Side-chain swaps in a minibinder against an Agaricomycetes NADAR domain protein

The target was a NADAR domain-containing protein from Agaricomycetes.

Target sequence: MTGRPGDPVVPAPPVLTDAQRTANSGVPPQAMPVPDRGPPVKFDHTGELSGFVNHSQHRVMYKNKMYPTAMHLLEAMKFTEHPKLQERIRKCTDVGDMYPLSASFQDHVRPDWGQVFLRTMEDVLYIKFKQHPSLRTLLLRTGLADIVYADANDAYWGHGPSGDGANELGKALIRVRDRLRAEGER

Starting minibinder: DEVAEFQRLVDELVKLEEDESVETLQGYLDKIEAMHEKATDPDIREMLAIYIENFRETLAEMAQ

The two are predicted to dock like this:
Amino acid sequence: MTGRPGDPVVPAPPVLTDAQRTANSGVPPQAMPVPDRGPPVKFDHTGELSGFVNHSQHRVMYKNKMYPTAMHLLEAMKFTEHPKLQERIRKCTDVGDMYPLSASFQDHVRPDWGQVFLRTMEDVLYIKFKQHPSLRTLLLRTGLADIVYADANDAYWGHGPSGDGANELGKALIRVRDRLRAEGER
Amino acid sequence: DEVAEFQRLVDELVKLEEDESVETLQGYLDKIEAMHEKATDPDIREMLAIYIENFRETLAEMAQ
């Protein structure tokens, strides 16, 4: 189970249509060429970009509470009306223990989760990348490239077995990259 | 040494409970502010500033 809302027995969470990406201002002045995005940047849970996955070992502070990973915070956001359940999730040391615990709380998931979870994930990732300068540097170095979660087994979060999956994690990272740039990060 | 001190702070913050007293949280805020004042690593300084704002917001909410 990937931790997505509604997996595995319900329809995939709503897929956001990727807003049109604005070309970087580095385009040559005398022409209006298609922006050179370069090759896609692919990542998974291994290698130099392993910190891009939600369950990487990067702590996130939110409202003075330390969450072991961004995935812990995202799961806790399902239960905003139930602070004690959020605390049980935050105190799980390992995502492997956290997922079954969170699933046992299914009846307490906020009723609007399907509508807010992609924005919530973007906000959680934004907090993560603000709080980890090394990850922020890696994300910004992707330039204008598409970012692709290379997971053949996950067509919602990643590129899936045929390479044409929704890539919602990669899309969220692109939006976080854009937010950081709009704030003046380099 | 500065990196190790920062890591020890993070380890302490991970152990904080939901119902910590105002006095305990204020103690951590004072410690974090002192560490921020002395820190020279720009990444550590940025992280400490983030933690300061988080603790100040919580303490302000608790005072209401």
């Amino acid at each position: 189970m990937t931790g997505r809302p509604g997996d595995p027995v319900v329809p995939a969470p709503p897929v956001l249509t990727d807003a049109q990406r604005t070309a970087n201002s580095g385009v040559p002045p005398q022409a209006m060429p298609v922006p050179d995005r370069g090759p896609p940047v692919k990542f998974d849970h291994t290698g130099e970009l392993s910190g891009f996955v939600n369950h990487s070992q990067h702590r996130v502070m939110y409202k003075n509470k330390m969450y072991p990973t961004a995935m812990h915070l995202l799961e806790a956001m399902k239960f905003t009306e139930h602070p004690k359940l959020q605390e049980r999730i935050r105190k799980c040391t390992d995502v492997g223990d956290m997922y079954p615990l969170s699933a046992s709380f299914q009846d307490h998931v906020r009723p609007d989760w399907g509508q807010v979870f992609l924005r919530t994930m973007e906000d959680v990732l934004y907090i993560k990348f603000k709080q980890h300068p090394s990850l922020r540097t890696l994300l910004l170095r992707t330039g204008l490239a598409d970012i692709v979660y290379a997971d053949a087994n996950d067509a919602y979060w990643g590129h899936g077995p045929s390479g044409d999956g929704a890539n919602e994690l990669g899309k969220a990272l692109i939006r976080v990259r854009d937010r950081l740039r709009a704030e003046g990060e380099r | 040494d500065e990196v190790a001190e920062f890591q020890r702070l993070v380890d302490e913050l991970v152990k904080l409970e939901e119902d910590e007293s105002v006095e305990t949280l204020q103690g951590y805020l004072d410690k974090i502010e002192a560490m921020h004042e002395k820190a020279t690593d720009p990444d550590i300084r940025e992280m400490l500033a983030i933690y300061i704002e988080n603790f100040r917001e919580t303490l302000a909410e608790m005072a209401q």

All structures and binding outcomes here came from prediction, and none was measured.

The first variant changed the binder's tyrosine 51 to phenylalanine and asparagine 54 to glutamine, both in helix 3. Tyr51 had rested against the target's Met61 and Met66, while Asn54 had touched target Met61 and Asn64 and hydrogen bonded to the backbone of Lys63 and Asn64. The result was a large predicted loss, and the starting design remained the parent sequence. The variant could not be placed on the target with confidence. Removing the hydroxyl or lengthening the amide side chain may have spoiled a close fit, but neither swap was tested alone.

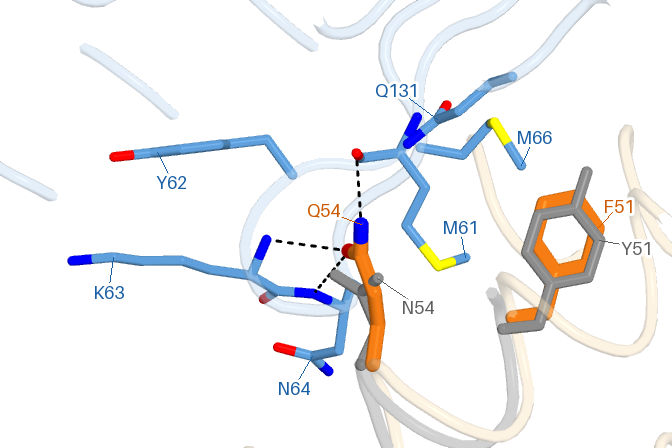
Tyrosine 51 to phenylalanine and asparagine 54 to glutamine, with old side chains gray, new ones orange, and target Met61, Tyr62, Lys63, Asn64, Met66 and Gln131 blue. In every panel, a dashed line is a polar contact in that particular model; only those that persist from model to model count as bonds in the text.

In helix 1, valine 10 to alanine trimmed a binder side chain that lay against the target's Arg59. The modelled interface improved, and this became the parent sequence. Ala10 still touched Arg59, binder Gln7 gained a hydrogen bond to it, and binder Val14 and Lys15 gained backbone hydrogen bonds to target Arg90 and Lys91, respectively. Some packing was lost elsewhere, but the smaller residue probably let the helix settle into a better position for polar contacts.

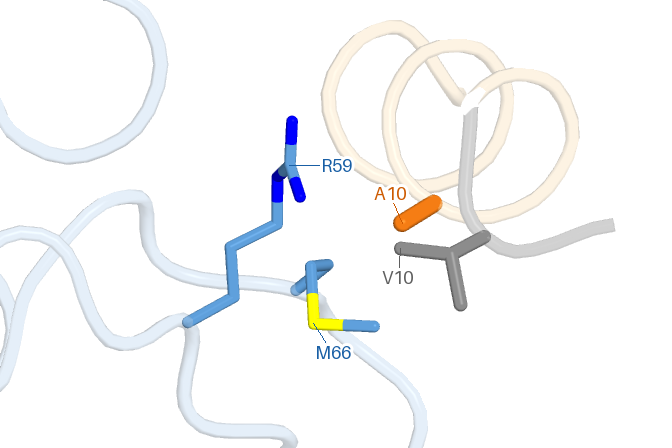
Valine 10 to alanine, beside target Arg59 and Met66.

The next variant combined alanine 10 to valine with aspartate 43 to serine in helix 3. Ala10 had contacted target Arg59, and Asp43 had touched target Pro133 and hydrogen bonded to Ser134. The predicted effect was negative, so both swaps were dropped. The new side chains only grazed the target, and binder Gln7 and Asp11 lost their hydrogen bond and salt bridge to Arg59. That fitted a preference for a small residue at position 10, although the serine may also have contributed.

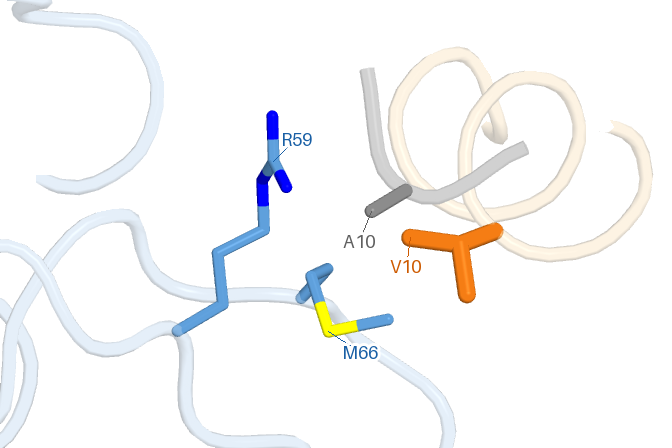
Alanine 10 to valine, beside target Arg59 and Met66.

Glutamate 17 to glutamine, in the loop after helix 1, neutralized a binder residue that had formed a salt bridge with target Lys91. The prediction was essentially unchanged, and Glu17 stayed. Gln17 only brushed target Glu87 and Lys91, suggesting that the salt bridge had been worth little, as is common for charge pairs exposed to water.

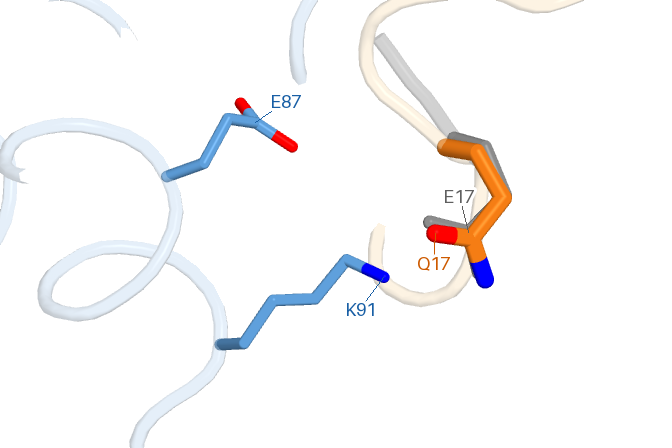
Glutamate 17 to glutamine, near target Glu87 and Lys91.

In the same loop, leucine 16 to serine replaced a residue whose contact was a backbone hydrogen bond to target Arg90. This brought a predicted gain and was carried forward. Ser16 made backbone hydrogen bonds to both Arg90 and Lys91, binder Glu17 and Glu18 made them to target Lys65, and binder Asn54 bonded to the backbone of target Lys63. A small polar residue may have allowed the loop to line up its main chain better with the target.

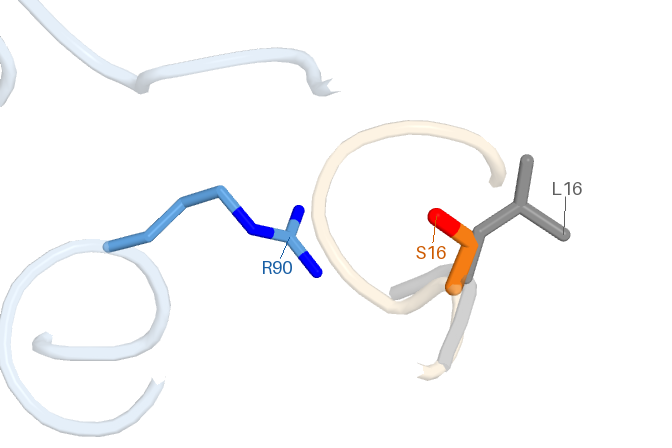
Leucine 16 to serine, with target Arg90.

Glutamate 18 to arginine reversed a charge in that loop. Binder Glu18 had made a backbone hydrogen bond to target Lys65 and sat against the like-charged Glu87. The predicted effect was neutral, leaving the parent sequence as it was. Arg18 made backbone hydrogen bonds to target Lys65 and Glu87 and packed against both, as well as Pro83. These contacts did not explain why relieving the apparent repulsion brought no benefit.

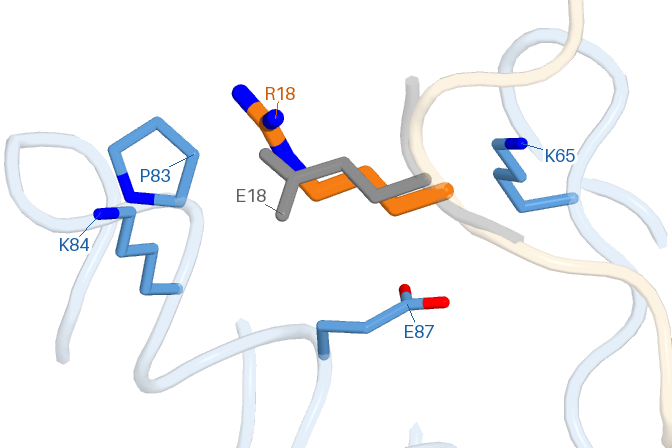
Glutamate 18 to arginine, among target Lys65, Pro83, Lys84 and Glu87.

Aspartate 43 to asparagine removed the charge from a helix 3 residue that, in this parent sequence, leaned on target Pro133. The modelled interface held steady, and the swap was not kept. Asn43 preserved that contact and added a hydrogen bond to target Ser134, so the negative charge seemed dispensable.

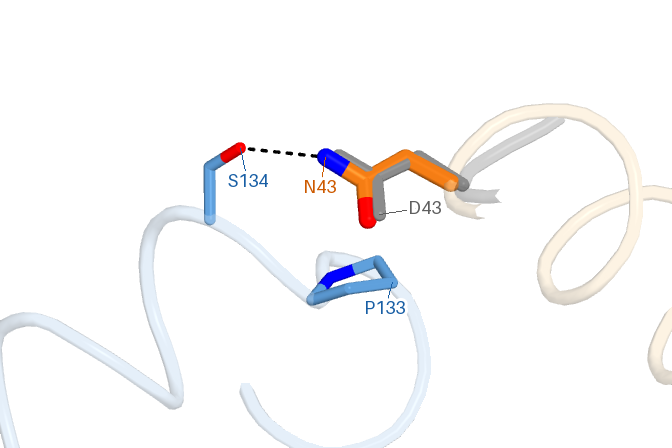
Aspartate 43 to asparagine, next to target Pro133 and Ser134.

Back in helix 1, valine 14 to alanine shortened a residue that had touched target Met66 and made a backbone hydrogen bond to Arg90. Neither a gain nor a loss was predicted, and valine stayed. Ala14 kept both contacts and added a backbone hydrogen bond to target Lys91, implying that valine's branched side chain was not essential.

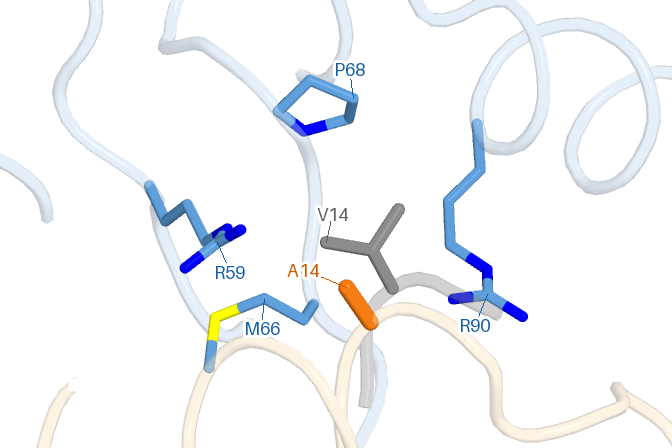
Valine 14 to alanine, with target Arg59, Met66, Pro68 and Arg90.

Lysine 15 to tyrosine altered the end of helix 1, where the binder had a backbone hydrogen bond to target Lys91. The variant came out about level in the prediction and was set aside. Tyr15 lay against target Thr93 and no longer made that bond, so one contact may simply have offset the other.

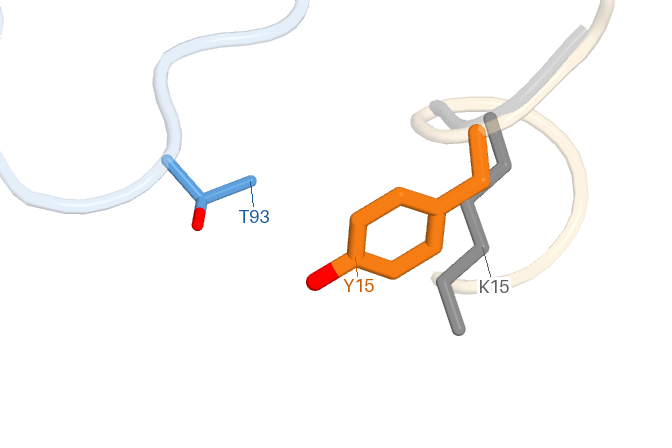
Lysine 15 to tyrosine, beside target Thr93.

Phenylalanine 55 to glycine changed a helix 3 residue that had packed against target Met61 and Asn64. The modelled interface deteriorated sharply, and Phe55 was retained. No reliable bound arrangement emerged. The ring probably supplied important nonpolar packing, though glycine's flexibility could also have destabilized the helix.

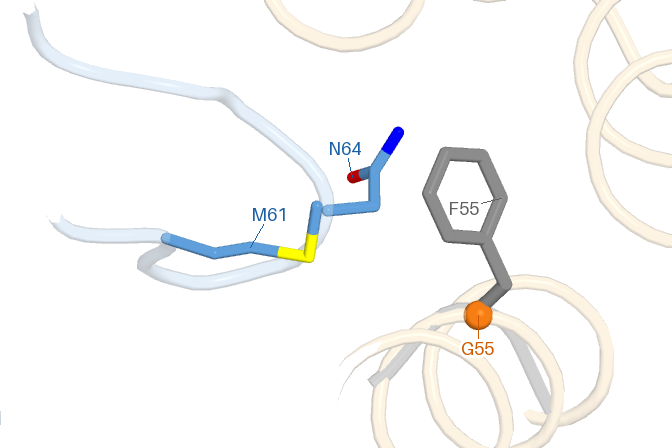
Phenylalanine 55 to glycine, laid onto the earlier design's pose, with target Met61 and Asn64.

Another variant paired valine 14 to isoleucine with isoleucine 50 to aspartate. Binder Val14 had contacted target Met66 and Arg90, and Ile50, in helix 3, had rested on target Gln131. Together the swaps made little predicted difference, and neither was adopted. Ile14 extended its packing to target Arg59 and Pro68, while Asp50 stayed against Gln131 and hydrogen bonded to it. Both positions may have been tolerant, or opposing effects may have cancelled.

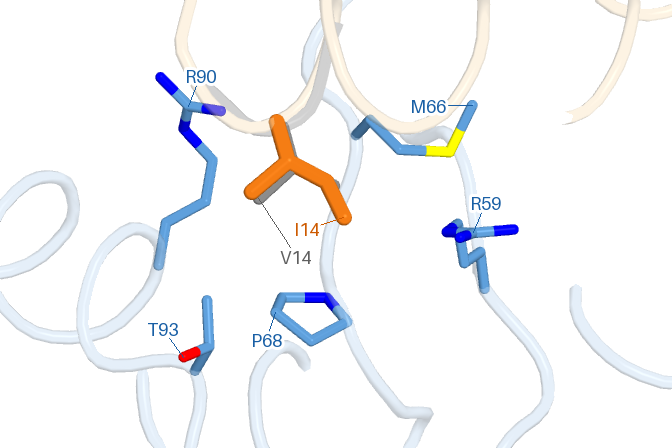
Valine 14 to isoleucine, with target Arg59, Met66, Pro68, Arg90 and Thr93.

Valine 14 to glutamate was then tried with alanine 39 to valine. Val14 had its packing against target Met66 and its backbone bond to Arg90, whereas Ala39, in a binder loop, had no consistent target contact. The predicted effect was positive, and both swaps entered the parent sequence. Glu14 kept valine's contacts, reached target Pro68 and formed a salt bridge with Arg59, while Val39 stayed out of the interface. Charge pairing was a plausible cause, since the alanine and isoleucine variants at position 14 had offered no predicted gain, but an indirect contribution from Val39 could not be excluded.

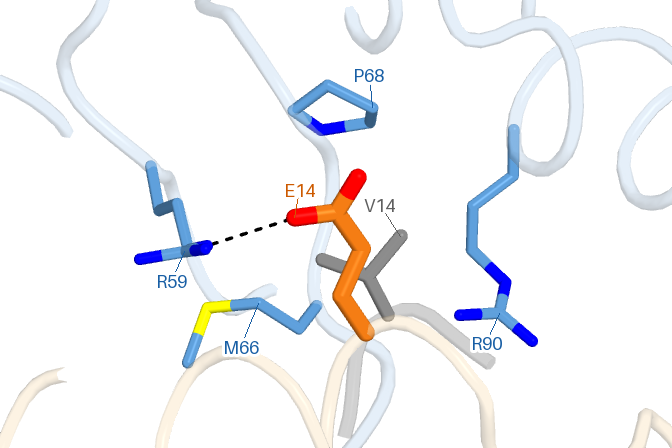
Valine 14 to glutamate, with target Arg59, Met66, Pro68 and Arg90.

Isoleucine 50 to serine put a small polar residue where the binder had packed against target Gln131. The prediction hardly moved, and isoleucine stayed. Ser50 made only glancing contact with Gln131, which suggested, as the aspartate variant had, that hydrophobic bulk mattered little here.

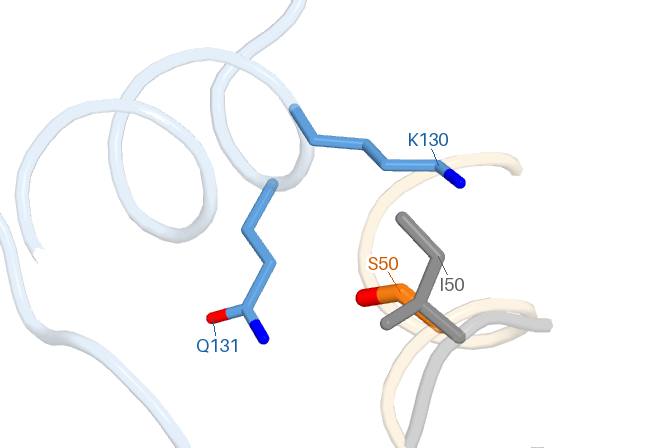
Isoleucine 50 to serine, near target Lys130 and Gln131.

In helix 2, valine 22 to alanine changed a binder residue with no lasting target contact. The modelled interface was about as good as before, and the parent sequence stood. Ala22 did not engage the target either, which probably accounted for the result.

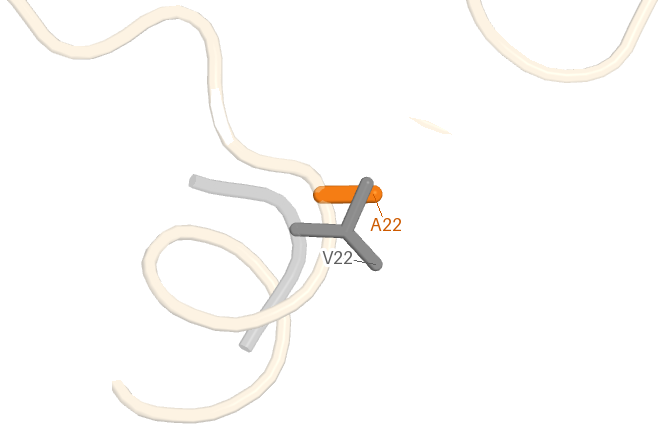
Valine 22 to alanine, with no target residue close enough to draw.

Proline 42 to alanine, near the start of helix 3, also involved a residue outside the interface. Its predicted effect was neutral, and it was not carried forward. Ala42 found no steady partner, and a new salt bridge between binder Glu18 and target Lys84 apparently added little.

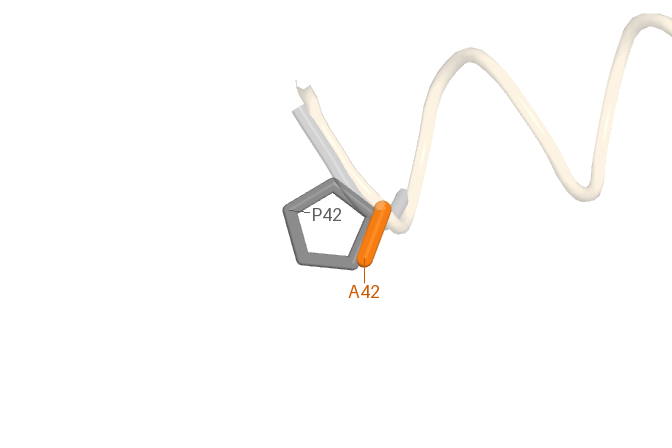
Proline 42 to alanine, with no target residue within drawing range.

The best design overall carried valine 10 to alanine, valine 14 to glutamate, leucine 16 to serine and alanine 39 to valine. It showed a large predicted gain over the start, with a confidently modelled interface.

Its sequence was: DEVAEFQRLADELEKSEEDESVETLQGYLDKIEAMHEKVTDPDIREMLAIYIENFRETLAEMAQ

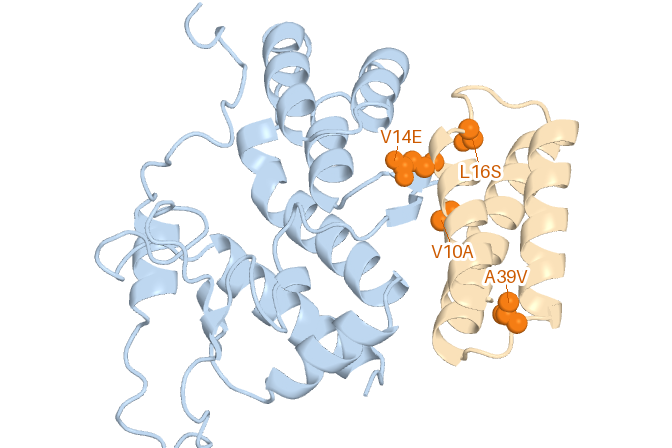
The whole final complex, with the target pale blue, the binder pale orange and side chains that differ from the start as orange spheres.

For this target, the predictions favored a binder whose helix 3 covered target Met61, Asn64 and Met66 using aromatic Tyr51 and Phe55 and polar Asn54 and Thr58. Around target Arg59, they favored a small residue at binder position 10, with hydrogen-bonding or acidic partners at 7, 11 and 14, although Glu14 was only tested alongside Val39. In the binder loop, they preferred serine to leucine at 16, with backbone hydrogen bonds from that stretch to target Lys65, Arg90 and Lys91. Binder positions 15, 17, 18 and 50 tolerated the swaps tried without benefiting. The changes the predictions argued against were glycine at 55, the pairing of Phe51 with Gln54, and a return to valine at 10.